User: The target is a thioredoxin domain-containing protein from Pedobacter.

Target sequence: MSNGPLTNKVRGLMVEIKKEQMKIIITMVLLCCASIVKAQQTAIHFNQLDSLQKLKPKPVFVFIHTNWCSYCKAMDEVVFKDKTVAKLLRDEYYFVRLDAEEKSTITYANQKFEFKANKGVHDLAFALGNQNGKLAFPTSCILDGQNRILYQQHEFVKANELIEVLKHFTNKN

Starting minibinder: MTDQERLLALLAEQIRTGGRVSLDAQVEAMRLHRKFKKAGKIADLIEYVRENPDLTQEEKDIAIDIFRGPD

Predicted complex (target, then binder):
């Protein structure tokens, strides 16, 4: 009933707290949205590619790696997080990660590929990534819609170099 | 074309293009290499390479190294 100075002060403080809580909520939502946007750059599994290519033909970028490869981790932390690289891979390519030590059968191009214990690597990783019978990590390769290997690079690739490569092959018919 | 001729043609194309071939070509080369290894005929492949007049010495050296490696 009384609208004294103390009651108005409490209302002013409650409005200010509510405003600050709203800023915190908006900030947390923006941080969550930024995390969701970054997670939307997920790699496609090789088993999905045959179906995706039927719906929308695009070149494929394959990153061949292992779980113990420090240069592979460095590419993940620096090269694939580059905003221009990420945009090109998201918009113009199917981006696929391939663990060369994957144990499960992979179906691609209407063929089955298996891990070979005597080689210590998956046959798909060897077929896509070997140069003169040797496979190194990391290896990056680009396939066209007809499964031709257009590009194959052993070793770490800097973001600025990869940008030039990605731009070149997005303009290929 | 014999399996020997086919395998060498596939490998020569891989060497000359720096690996820019089809996935099917890679798979067939791997299949034929395993076939010769299982048959114990890798030495025959190496001798075929050495005697082949259509290869440069660099190409011969690379192909022999491939045949001596794992399948």
């Amino acid at each position: 009933m009384s609208n004294g100075p103390l009651t108005n002060k409490v209302r002013g403080l409650m409005v200010e707290i509510k405003k600050e809580q709203m800023k915190i909520i908006i900030t947390m939502v923006l941080l969550c949205c930024a995390s969701i946007v970054k997670a939307q750059q997920t790699a496609i599994h090789f088993n999905q590619l045959d179906s995706l290519q039927k719906l929308k033909p695009k070149p494929v970028f394959v990153f061949i790696h292992t779980n113990w490869c420090s240069y592979c981790k460095a590419m993940d932390e620096v090269v694939f997080k580059d905003k221009t690289v990420a945009k090109l891979l998201r918009d113009e390519y199917y981006f696929v990660r391939l663990d060369a030590e994957e144990k499960s059968t992979i179906t691609y191009a209407n063929q089955k590929f298996e891990f070979k214990a005597n080689k210590g690597v998956h046959d798909l990783a060897f077929a896509l990534g070997n140069q003169n019978g040797k496979l190194a990590f990391p290896t990056s390769c680009i396939l066209d819609g007809q499964n031709r290997i257009l590009y194959q690079q052993h070793e770490f690739v800097k973001a600025n170099e990869l940008i030039e490569v990605l731009k070149h092959f997005t303009n290929k018919n | 074309m014999t399996d020997q001729e086919r395998l060498l043609a596939l490998l020569a194309e891989q060497i000359r293009t720096g690996g820019r071939v089809s996935l099917d070509a890679q798979v067939e080369a791997m299949r034929l290499h395993r076939k010769f290894k299982k048959a114990g005929k890798i030495a025959d492949l190496i001798e075929y390479v050495r005697e082949n007049p259509d290869l440069t010495q660099e190409e011969k050296d690379i192909a022999i190294d491939i045949f001596r490696g794992p399948d």

All structures and binding outcomes here are computer predictions, not measurements.

What does D65V do to the binder?

Expert: Asp65, in the binder's fourth helix, forms a salt bridge with target Lys134. Valine is predicted to weaken binding greatly. No reliable bound arrangement emerges, possibly because valine removes the charge pair and, with its branch close to the backbone, suits a helix poorly.

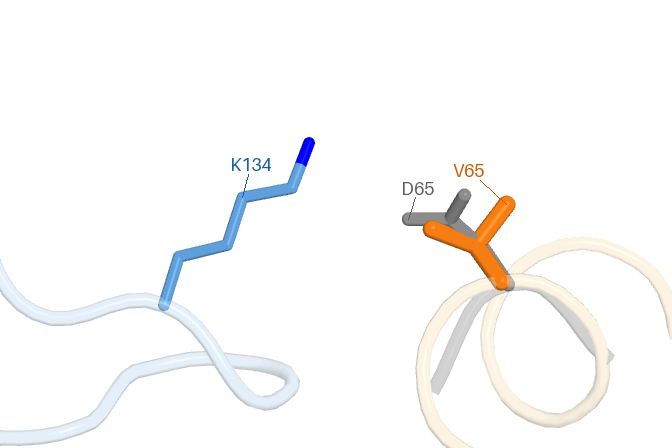
D65V is overlaid on the parent's pose near target Lys134, with the old side chain gray, the new one orange and target residues blue. Each close-up shows one of several predicted models, with close polar atoms joined by dashes; some don't hold up in repeat predictions, and the text doesn't count them.

User: What about D65Y?

Expert: This replaces the same partner of target Lys134, and the modelled interface deteriorates, though less than with valine. Tyrosine rests against Lys134, while binder Ile66 and Pro70 gain contacts with target Gly133 and Lys119, respectively. That packing may only partly make up for the salt bridge.

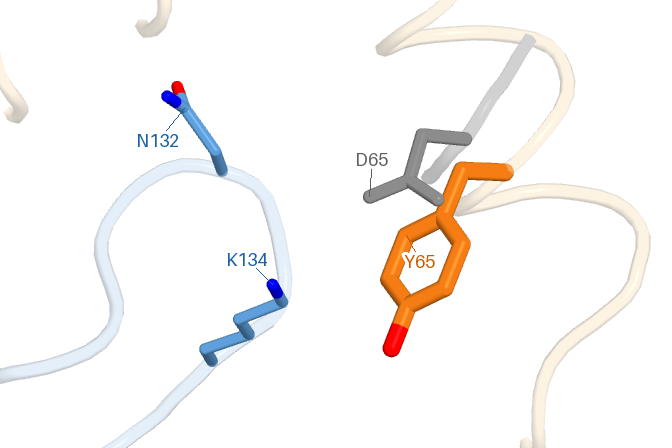
D65Y is shown with target Asn132 and Lys134.

User: How does G19P fare?

Expert: Gly19, in a binder loop, just grazes target Ile149 and Gln152. Proline is predicted to be strongly deleterious. The design has no convincing placement on the target, perhaps because the loop needs a backbone shape that proline's ring forbids.

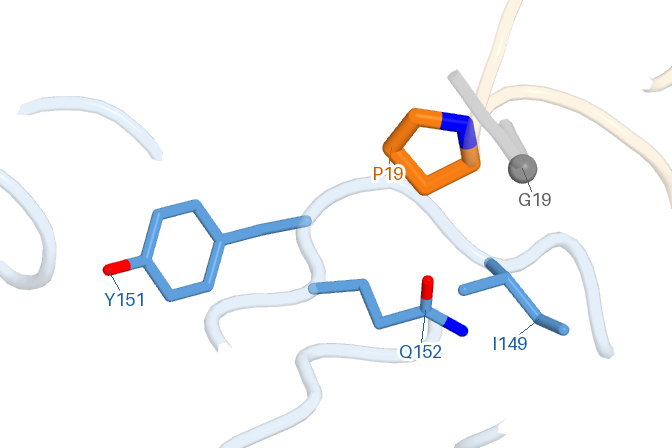
G19P is shown with target Ile149, Tyr151 and Gln152.

User: And V21A, in the same loop?

Expert: Binder Val21 shares a backbone hydrogen bond with target Ile149. With alanine, predicted binding weakens sharply, and the binder's position becomes uncertain. Alanine could make the same bond, so that contact does not explain the loss; valine may help hold the backbone in an extended shape.

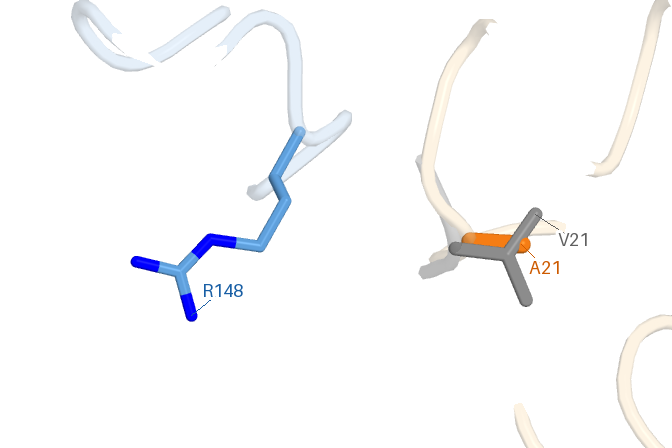
V21A appears beside target Arg148.

User: What happens with I62L?

Expert: Ile62, in the binder's fourth helix, lies against target Asn132. The modelled interface deteriorates badly. Leucine hardly reaches Asn132, the binder shifts, and its Asp71 loses a backbone hydrogen bond to target Lys119. Since the two side chains are the same size, shape probably matters here.

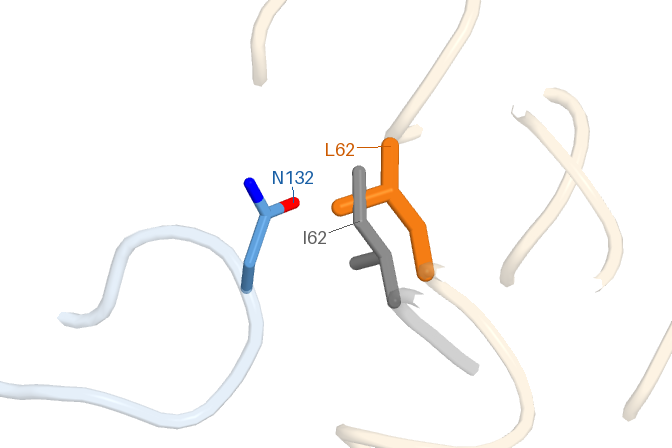
I62L is shown with target Asn132.

User: What does V27H do?

Expert: Val27, in the binder's second helix, sits against target Phe113. Histidine is predicted to be highly deleterious. No dependable complex results, which suggests that a larger, more polar ring fits this hydrophobic contact poorly.

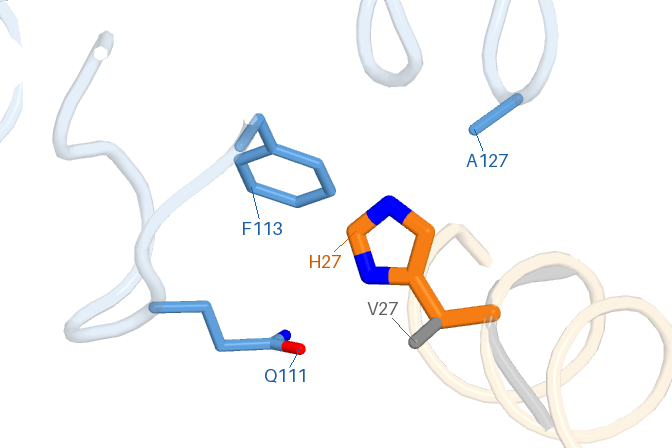
V27H is overlaid on the parent's pose, with target Gln111, Phe113 and Ala127.

User: How about M30I?

Expert: Binder Met30, a turn further along, touches target Asp123, Phe126 and Ala127. The mutation is predicted to weaken binding. Isoleucine keeps Phe126 and Ala127 but loses Asp123, probably for lack of reach. A new salt bridge between binder Asp71 and target Lys119 apparently does not compensate.

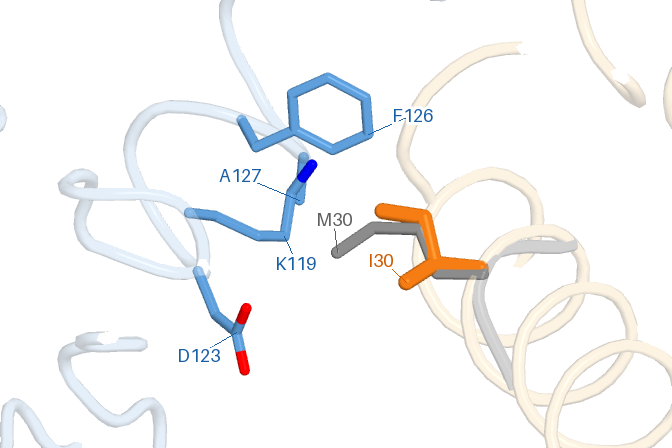
M30I is shown among target Lys119, Asp123, Phe126 and Ala127.

User: Back at position 62, what about I62F?

Expert: The parent's isoleucine contacts target Asn132, and replacing it with phenylalanine is predicted to weaken binding greatly. The ring still meets Asn132, but binder Asp65 loses its salt bridge to target Lys134. Together with the leucine design, this suggests that hydrophobicity cannot substitute for isoleucine's shape.

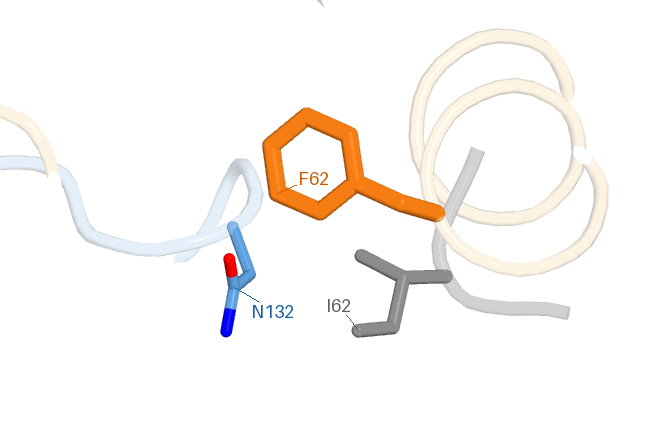
I62F appears next to target Asn132.

User: And M30R?

Expert: This replaces the binder methionine lying across target Asp123, Phe126 and Ala127. The modelled interface deteriorates severely, leaving no trustworthy bound structure. Arginine has the length that isoleucine lacks, but burying its charge against Phe126 and Ala127 is likely costly, even with Asp123 nearby.

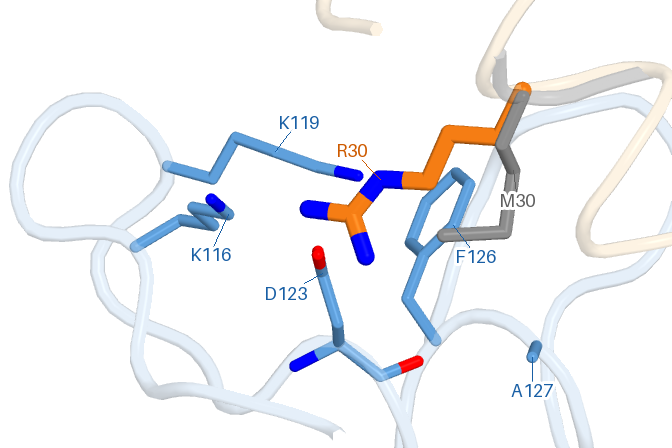
M30R is overlaid on the parent's pose, with target Lys116, Lys119, Asp123, Phe126 and Ala127.

User: What comes of L23V?

Expert: Leu23, early in the binder's second helix, nestles against target Tyr108, Phe113 and Leu128, and its backbone hydrogen-bonds to that of target Asn147. Valine is predicted to be strongly deleterious. It keeps the hydrogen bond and touches Tyr108 and Asn147, but loses Phe113 and Leu128 as the binder shifts. It is probably too short to fill this hydrophobic pocket.

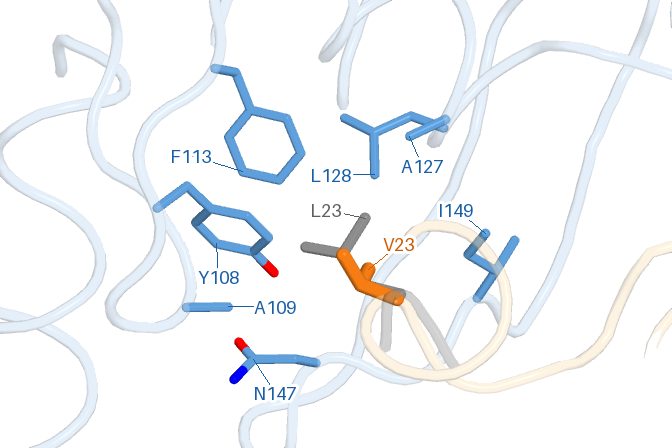
L23V is shown with target residues including Tyr108, Phe113, Leu128 and Asn147.

User: What does A12V do?

Expert: Ala12, in the binder's first helix, makes no consistent contact with the target. The mutation is predicted to strengthen binding, so this design replaces the starting one as the parent sequence. Valine has no consistent target partner either, so its contacts do not explain the gain. It might improve packing within the binder.

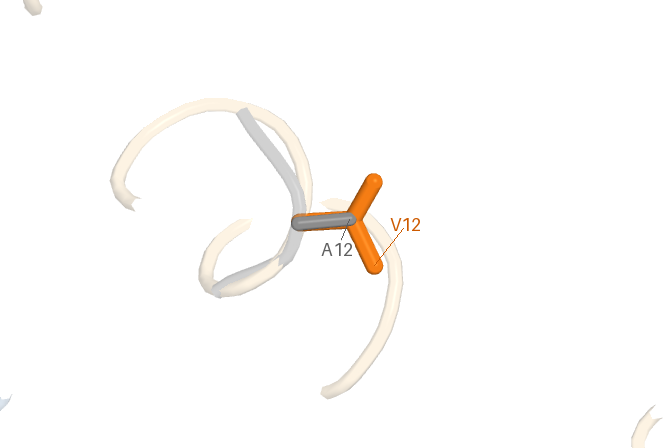
A12V is shown with no target residue close enough to draw.

User: On that parent, how does R34F fare?

Expert: Arg34, in the binder's second helix, forms a salt bridge with target Asp123, while lying near the like charges of target Lys116 and Lys119. The modelled interface deteriorates. Phenylalanine finds no lasting target contact, so losing the salt bridge seems to outweigh any relief from repulsion.

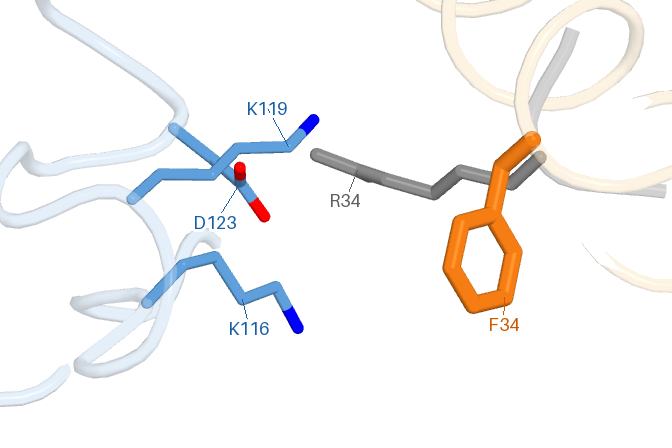
R34F is shown with target Lys116, Lys119 and Asp123.

User: What about D71A?

Expert: In the current parent, the binder's C-terminal Asp71 only brushes target Asn118 and Lys119. Alanine is predicted to be beneficial, and D71A joins A12V in the parent sequence. The backbone of Ala71 hydrogen-bonds to Lys119, a contact that the starting design also has at this position. A small, neutral side chain may let the tail settle there more readily.

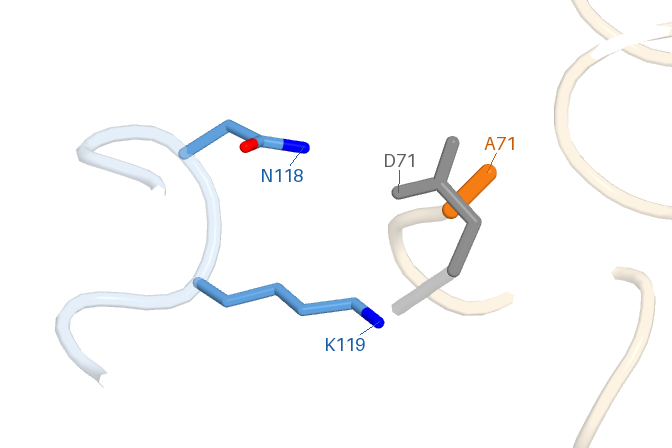
D71A appears beside target Asn118 and Lys119.

User: And R34G?

Expert: Binder Arg34 still pairs with target Asp123 near the two lysines, and now also leans on target Lys116. Glycine is predicted to weaken binding sharply. Like phenylalanine, it makes no persistent target contact, and its flexibility may also loosen the helix.

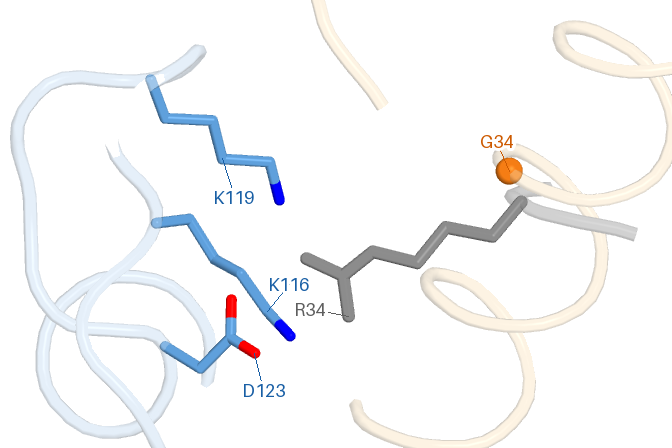
R34G is shown with target Lys116, Lys119 and Asp123.

User: What happens with P70H?

Expert: Pro70, in the binder's tail, rests against target Lys119. The modelled interface deteriorates greatly. Histidine keeps that contact and adds target Phe126, so the contacts do not account for the result. Proline's rigidity may be what positions the tail.

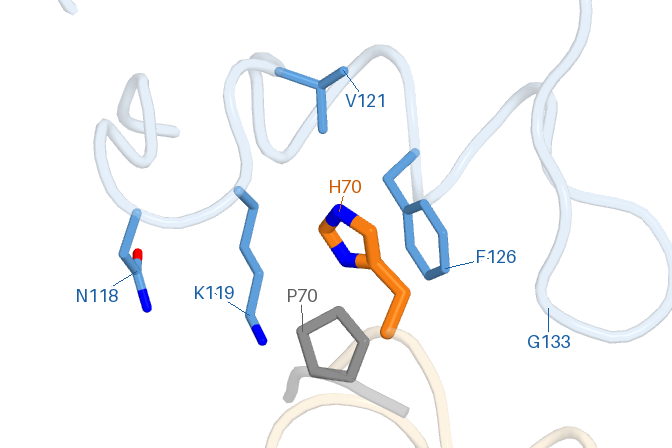
P70H is shown with target Asn118, Lys119, Val121, Phe126 and Gly133.

User: Which design is best overall?

Expert: It is the one carrying A12V and D71A: MTDQERLLALLVEQIRTGGRVSLDAQVEAMRLHRKFKKAGKIADLIEYVRENPDLTQEEKDIAIDIFRGPA

Its predicted binding is far better than that of the starting design, and its interface is modelled with confidence. Relative to the start, binder Gln14 gains a hydrogen bond to target Asn130, binder Ile66 reaches target Gly133, and binder Arg34 and Pro70 lie against target Lys116 and Lys119, respectively. The salt bridge to target Lys134 and the hydrogen bond to target Asn118 no longer appear.

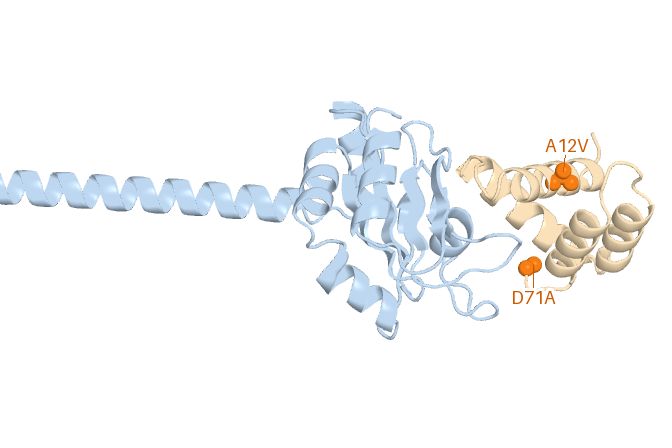
The final complex is shown with the target pale blue, the binder pale orange and the side chains from A12V and D71A as orange spheres.

User: What does this target want from a binder?

Expert: The predictions favor a closely fitted hydrophobic face on the binder's second helix: Leu23 reaching target Tyr108, Phe113 and Leu128, a compact Val27 against target Phe113, and a long, uncharged Met30 across target Asp123, Phe126 and Ala127. Beside these, they favor Arg34 paired with target Asp123. Binder Asp24 and Gln26 add hydrogen bonds to target Gln111 and the Ala127 backbone, though no mutation tests them.

Elsewhere on the binder, the predictions favor a flexible Gly19, a branched Val21 whose backbone pairs with target Ile149, and isoleucine at 62 against target Asn132. Aspartate is preferred to valine or tyrosine at 65, although its salt bridge seems dispensable in the best design. Valine is preferred to alanine at 12, without steady target contact, and the tail does best with a rigid Pro70 and a small Ala71 beside target Lys119.

They disfavor shortening or reshaping the fitted hydrophobic side chains, putting charge or polar bulk among them, removing the arginine at 34, and replacing the binder's loop glycine at 19 or proline at 70.